Scientist: The target is a regulatory protein from Streptomyces: MTARERRALLDRRPAVTSWRRLLEAARREYSVSTESFEAQFESVFRESLHRLIGFLITAGARRVDAEDAVQMAFVELAHAWDSVTHPVAWVRRVSFRMWTKITARNHLYDLHDDLPESPQSNSSNDLVEKSQVVLFLRRLPPLQQTVMAFAYDGCSPLETAEATGMSTVNVRQNLHRARANLARILTAEGIC
The starting design is an 86-residue minibinder: MPKLSASIDEKKKILYIYFDGKKFELNYSNPKKFSKDFKKFKKFLKKKEGLDYKSIIEELLKQITNSPSSSKVKKLIILNVVGAEE

Backbone model:
Amino acid sequence: MTARERRALLDRRPAVTSWRRLLEAARREYSVSTESFEAQFESVFRESLHRLIGFLITAGARRVDAEDAVQMAFVELAHAWDSVTHPVAWVRRVSFRMWTKITARNHLYDLHDDLPESPQSNSSNDLVEKSQVVLFLRRLPPLQQTVMAFAYDGCSPLETAEATGMSTVNVRQNLHRARANLARILTAEGIC
Amino acid sequence: MPKLSASIDEKKKILYIYFDGKKFELNYSNPKKFSKDFKKFKKFLKKKEGLDYKSIIEELLKQITNSPSSSKVKKLIILNVVGAEE
Repeated sequence: MTARERRALLDRRPAVTSWRRLLEAARREYSVSTESFEAQFESVFRESLHRLIGFLITAGARRVDAEDAVQMAFVELAHAWDSVTHPVAWVRRVSFRMWTKITARNHLYDLHDDLPESPQSNSSNDLVEKSQVVLFLRRLPPLQQTVMAFAYDGCSPLETAEATGMSTVNVRQNLHRARANLARILTAEGIC
Repeated sequence: MPKLSASIDEKKKILYIYFDGKKFELNYSNPKKFSKDFKKFKKFLKKKEGLDYKSIIEELLKQITNSPSSSKVKKLIILNVVGAEE
């Protein structure tokens, strides 16, 4: 089999770009036994990649930053694979933390996960950015948008607290405020 | 994903949702009544493993397009999507 034929075969795999490079970057000494690991990692990657990018955009991330954060989280997952029991939940938590680090690098004013005014404009060519739910959540203050993004992704207040470093009480308080704010916004637009 | 369809009865002020062989009736005459009805639908969705909740909500919003009340009903859905985890 020629090198051209080998490259063509790799190009026909589903379009989850870079997952093999992520594995290579994290675990250089893969053996024959890594084929089962590779299949499992690919499955988690394909299941989660677009969902996690969408989750971070819902939380207020720009697409470029969301993509970077998710990619970094998968590198970490590949590195830590043998110690991770629930890889999908784990990679969601880590991708959020990677995103907050990217944002904090440029806007380190709110160490309690309060973000300064950030660009809300994202590319108009993405389906998540056009989601009616996401459009309304963007109108919330950043911390309220964050906890609502976790809730919309199916996370409990405990899971949200674990990922954000907030107390569970503070998560619940911000969820309550977010829902009250959203109700006010929707009432002002004539829902009643 | 199971098939989802939705329709509005403007006379009764009911949103009908058909999903996974079940029918849900959501009264939108009153926001409080709507929230009560929506909670039943949301609980059903959360009990089903393997469902993409966000995709189901986006499909529901897409289905609600051909009625005078469509904008109102969509906003009620959005209000309740992330609410009522009390």
How does it sit?

Colleague: The structures, and every verdict on binding, come from computation rather than measurement. On the binder's second helix, Y53 and K54 rest against target Y152, K54 forms a salt bridge with target D153, and E58 hydrogen-bonds to target S131. The third helix lays I78 and L79 on a mostly nonpolar target surface including F136, L182 and L186. In the following loop, V82 reaches target M148 and Y152.

Scientist: What does V to M at position 82 do? Besides those contacts, the valine has a backbone hydrogen bond to target R179.

Colleague: The predicted effect is neutral, so valine stays. Methionine keeps these contacts and reaches target L182, but binder L79 loses that residue, so the changes may cancel.

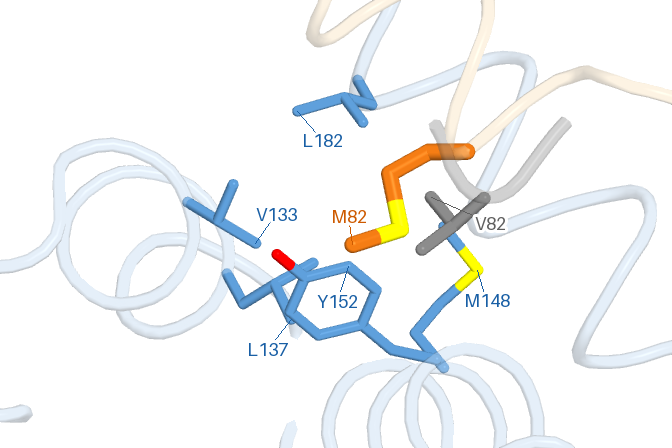
V to M at position 82, with the old side chain gray, the new one orange, and target V133, L137, M148, Y152 and L182 blue. Dashes in these pictures mark polar contacts in a single prediction; the text follows the consensus of the predictions, so the two can differ.

Scientist: And A to G at position 84? This loop alanine only grazes target R179.

Colleague: The predicted effect is positive, making this the running best. Glycine still only brushes R179, but binder K75 gains a hydrogen bond to target L186's backbone, and V82 meets target A151. A more flexible loop may let its neighbours settle.

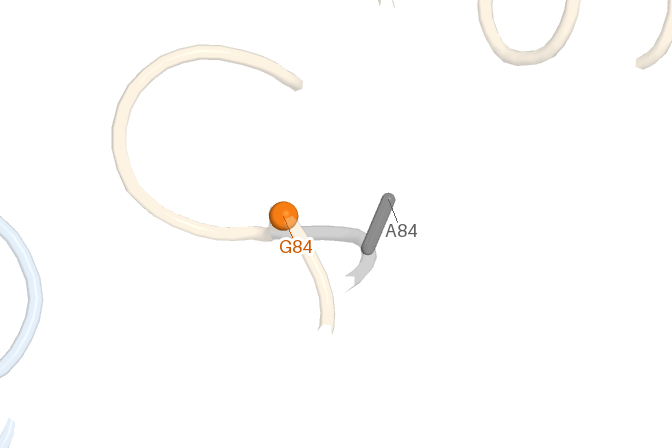
A to G at position 84, with the old binder overlaid on the new pose.

Scientist: What about E to R at position 58 with L to E at position 79? The glutamate bonds to target S131, and the leucine lies against target L182, A183 and L186.

Colleague: Strongly negative, by prediction. No reliable bound arrangement emerges. Burying a charge in that nonpolar patch is probably costly, though the charge reversal at 58 could also contribute.

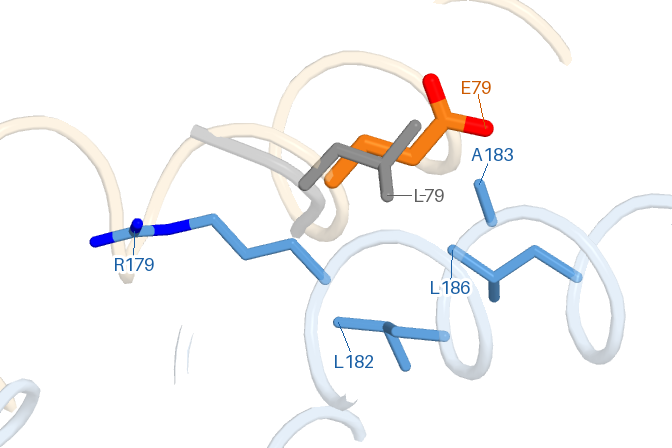
L to E at position 79, beside target R179, L182, A183 and L186.

Scientist: K75 touches target L186 and I191, besides its backbone bond. How does K to R at position 75 fare?

Colleague: The prediction is negative. Arginine contacts target F136, L186 and E189, bonding to E189's backbone instead. Binder S71 and K74 lose interactions with target I191, suggesting that the bulkier group unsettles this region.

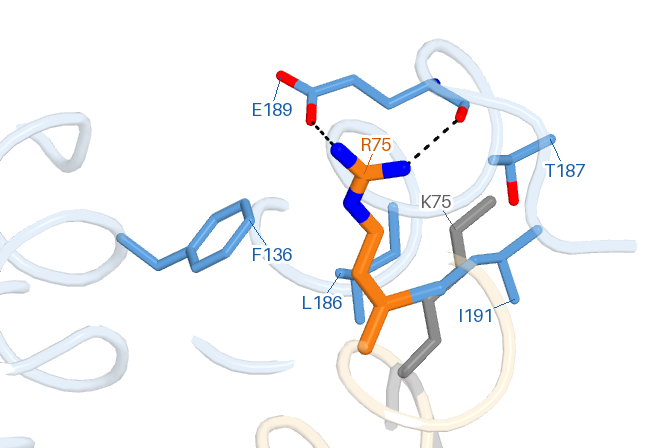
K to R at position 75, near target F136, L186, E189 and I191.

Scientist: Take E to D at position 58 with I to V at position 78. The glutamate meets target S131, the isoleucine target F136 and L186.

Colleague: That pair has a large negative predicted effect. Both shorter residues keep their partners, but binder K74 loses target I191, K75 its backbone bond, and V82 target A151. This variant alone cannot separate the substitutions.

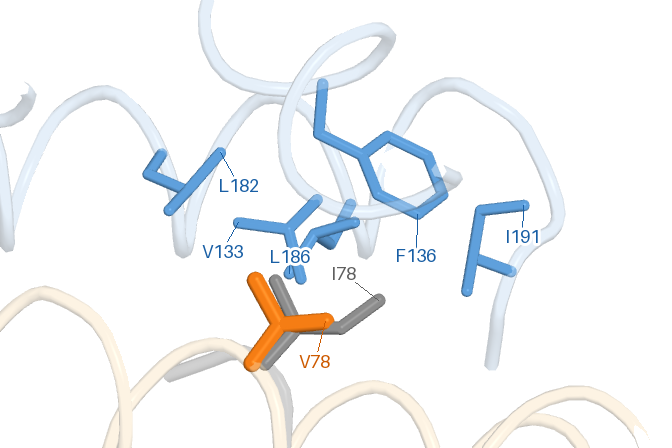
I to V at position 78, among target V133, F136, L182, L186 and I191.

Scientist: I57, in the second helix, just skims target V133 and Y152. What about I to V at position 57?

Colleague: Its predicted effect is negative. Valine skims the same residues, while binder S71 and K75 lose their bonds to the target's backbone and V82 loses target A151. Perhaps isoleucine's extra bulk helps position the helices.

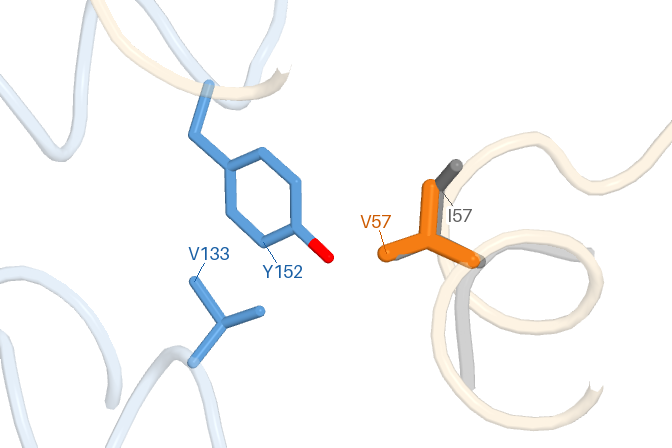
I to V at position 57, beside target V133 and Y152.

Scientist: And V to T at position 81 with G to F at position 83? The valine rests on target Y152, and the glycine hardly reaches target R179.

Colleague: The prediction is strongly negative. Phenylalanine gains target M148, A178, R179 and L182, and threonine retains Y152, but binder Y53 loses that tyrosine. A poorly placed hydroxyl or lost loop flexibility might outweigh the added contacts.

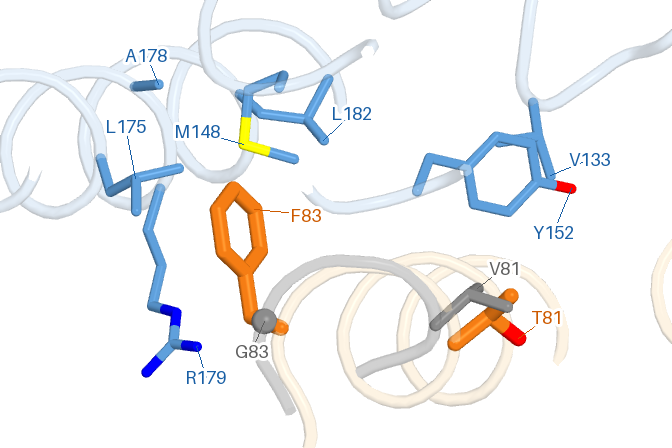
V to T at position 81 and G to F at position 83, with target M148, Y152, A178, R179 and L182.

Scientist: What does I to V at position 78 do alone, where isoleucine meets target F136 and L186?

Colleague: It has a large negative predicted effect. Valine contacts target V133 instead, and binder S71, K74 and K75 all lose interactions. Removing one methyl group apparently underfills this site, which could account for the earlier pair's result too.

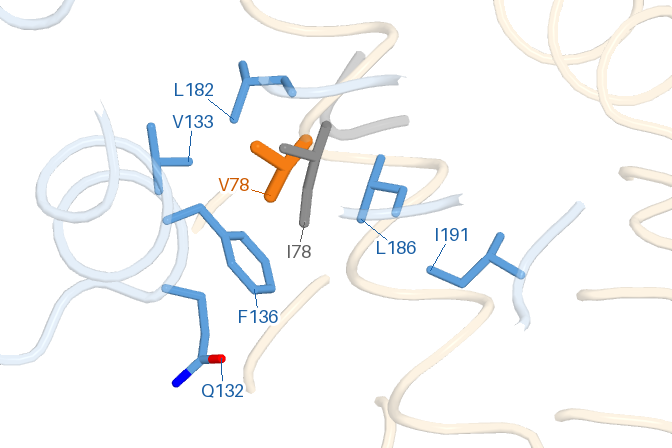
I to V at position 78, near target Q132, V133, F136 and L186.

Scientist: Binder K62 has no consistent target contact. What about K to N at position 62?

Colleague: Neutral in the prediction, so lysine stays. Asparagine hydrogen-bonds to target Q132, binder L61 meets Q132 too, and E58 bonds to target V133's backbone. Such polar bonds may merely replace bonds to water.

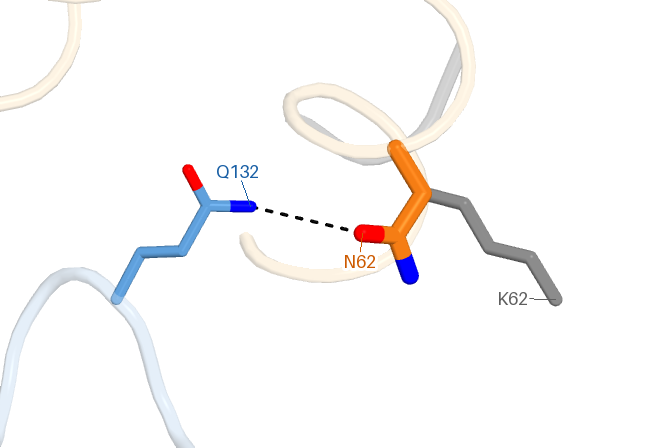
K to N at position 62, beside target Q132.

Scientist: Consider L to Y at position 79 with V to Q at position 81. The leucine covers target L182, A183 and L186, the valine target Y152.

Colleague: The predicted effect is heavily negative, with no dependable placement of the binder. Both replacements are larger and more polar, which probably suits these surfaces poorly, but either could be responsible.

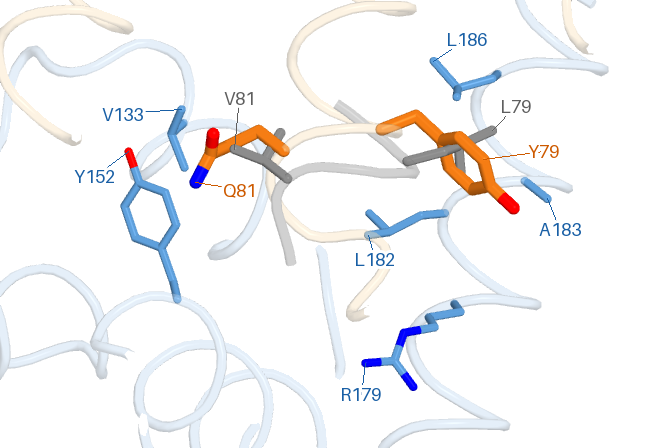
L to Y at position 79 and V to Q at position 81, with target Y152, L182, A183 and L186.

Scientist: How about K to E at position 54 with I to M at position 57? The lysine touches target Y152 and pairs with D153, while the isoleucine grazes target V133 and Y152.

Colleague: A strongly negative prediction, leaving the binding mode uncertain. Glutamate would plausibly repel target D153, although methionine's share is unknown.

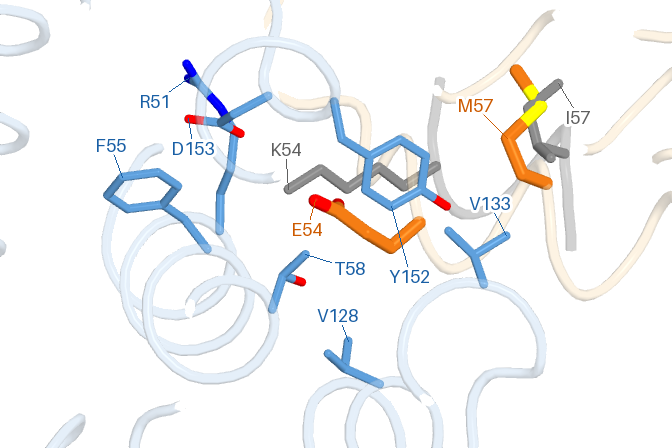
K to E at position 54 and I to M at position 57, near target V133, Y152 and D153.

Scientist: And K to M at position 54 with E to L at position 58, whose polar partners are target D153 and S131?

Colleague: Here the predicted effect is large and negative. The binder finds no convincing position. Neither new side chain can make those polar interactions, which may help orient the second helix.

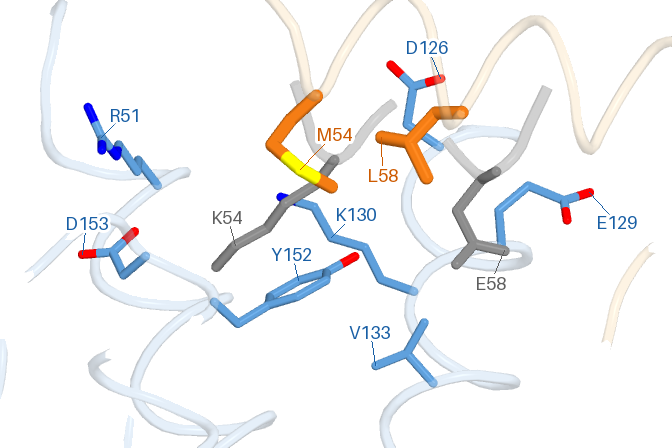
K to M at position 54 and E to L at position 58, near target K130, V133, Y152 and D153.

Scientist: What of S to K at position 71 with V to F at position 82? The serine bonds to target I191's backbone, and the valine touches target L137, M148, A151 and Y152.

Colleague: The prediction is positive, and both enter the running best. Lysine lies along target G190, I191 and C192. Phenylalanine trades target A151 for V133 and L182, keeping the R179 bond. Binder G83 gains a backbone bond with A151, though K75 loses its own with target L186. The ring plausibly fills a hydrophobic hollow better, but neither substitution is isolated.

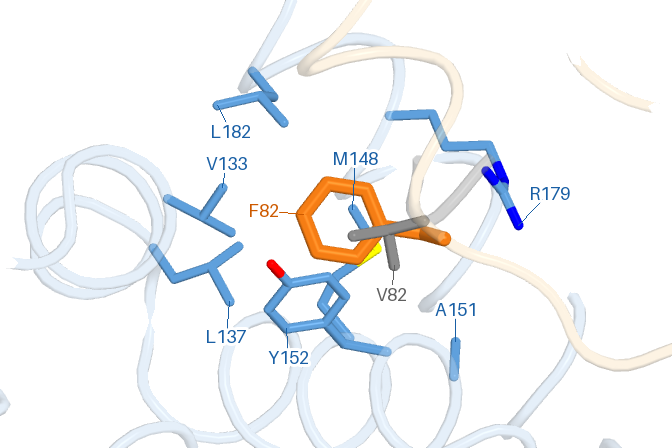
V to F at position 82, among target V133, L137, M148, Y152 and L182.

Scientist: Then S to L at position 70 with F to Y at position 82? The serine has no regular target partner, and the phenylalanine occupies that hollow.

Colleague: The predicted effect is sharply negative, and no trustworthy complex appears. Tyrosine's hydroxyl may be buried without a partner, though the leucine cannot be cleared.

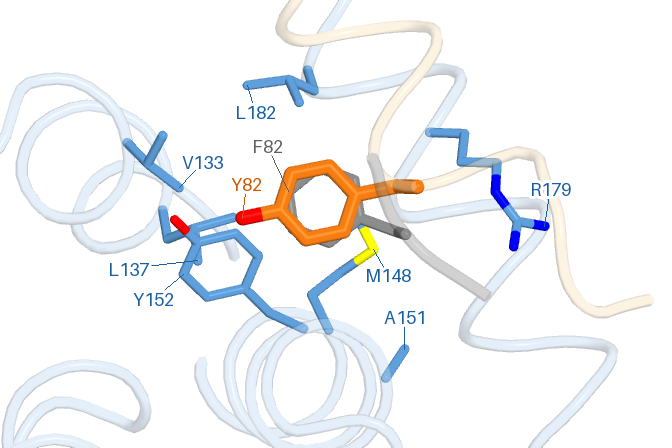
F to Y at position 82, among target V133, L137, M148, Y152 and L182.

Scientist: What does K to P at position 54 do, given lysine's contacts with target Y152 and D153?

Colleague: It comes out negative in the prediction. Proline keeps Y152 but loses the salt bridge, and binder E58 and L61 lose interactions with target Q132. The missing charge probably matters, and proline may also distort the helix.

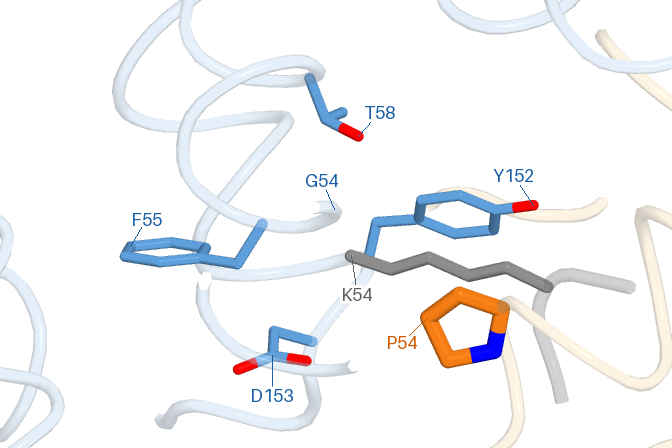
K to P at position 54, near target F55, T58, Y152 and D153.

Scientist: And I to V at position 8 with E to D at position 58? The isoleucine, in the first strand, has no lasting target contact. The glutamate bonds to target S131 and the backbones of Q132 and V133.

Colleague: Together they have a positive predicted effect and join the running best. Valine makes no regular target contact either, and aspartate keeps only S131. The contacts don't explain the gain or show which substitution supplies it.

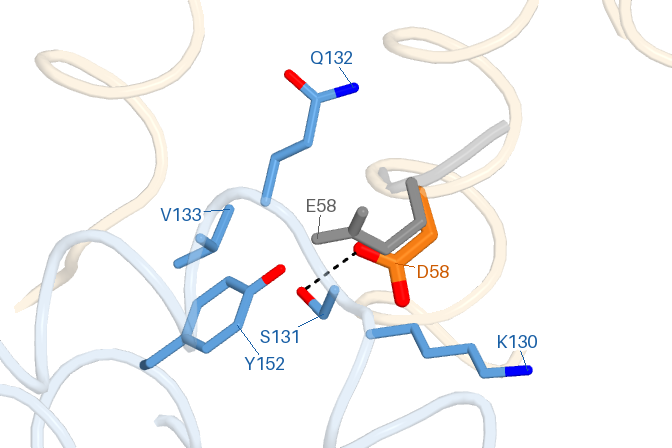
E to D at position 58, beside target S131, Q132 and V133.

Scientist: What about I to Y at position 78, still against target F136 and L186?

Colleague: The effect is predicted to be strongly negative. Tyrosine keeps both and adds target Q132 and V133, but binder D58, L61 and V81 lose packing along that stretch. The ring probably crowds them. With valine also unfavourable, this site seems to need a closely matched size.

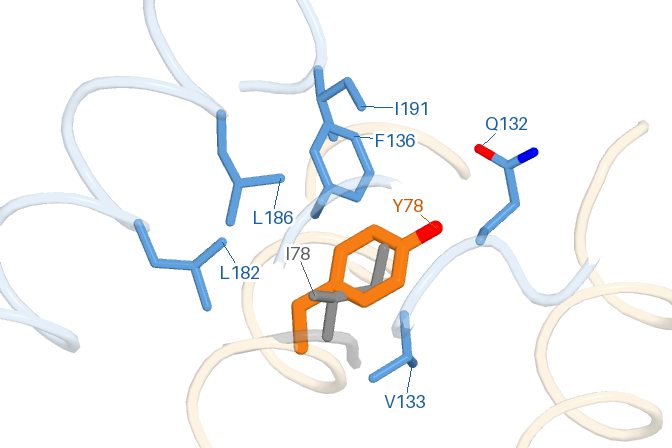
I to Y at position 78, among target Q132, V133, F136 and L186.

Scientist: Which design is best overall?

Colleague: The one carrying V8, D58, K71, F82 and G84: MPKLSASVDEKKKILYIYFDGKKFELNYSNPKKFSKDFKKFKKFLKKKEGLDYKSIIDELLKQITNSPSSKKVKKLIILNVFGGEE
Its predicted effect relative to the start is strongly positive, and its interface is modelled with confidence.

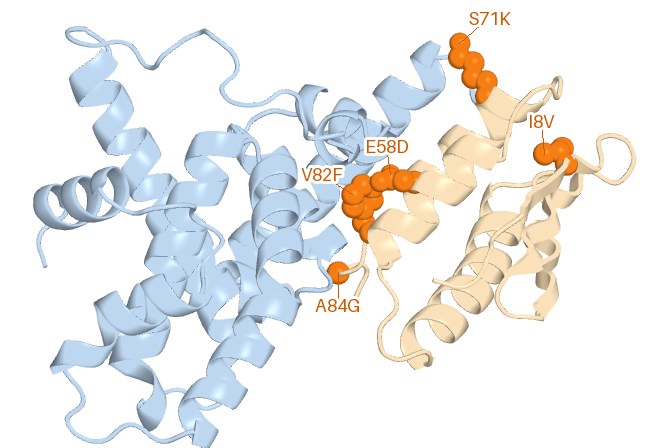
The final complex, with the target pale blue, the binder pale orange and side chains that differ from the start as orange spheres.

Scientist: So what does this target want from a binder?

Colleague: The predictions favour a closely fitted hydrophobic centre: I78 against target F136 and L186, L79 against target L182, A183 and L186, and V81 and F82 around target V133 and Y152, with the ring reaching L137 and M148. At the edge, they favour Y53 on target Y152, a positive residue at 54 facing target D153, and a hydrogen-bond acceptor at 58 for target S131. They also prefer isoleucine at 57, lysine at 75 and glycine at 84.

They argue against resizing I78 or putting proline at 54. Less certainly, because the evidence comes from paired substitutions, they discourage polar groups at 79, 81 and 82, bulk at 83, and removing or reversing the charges at 54 and 58.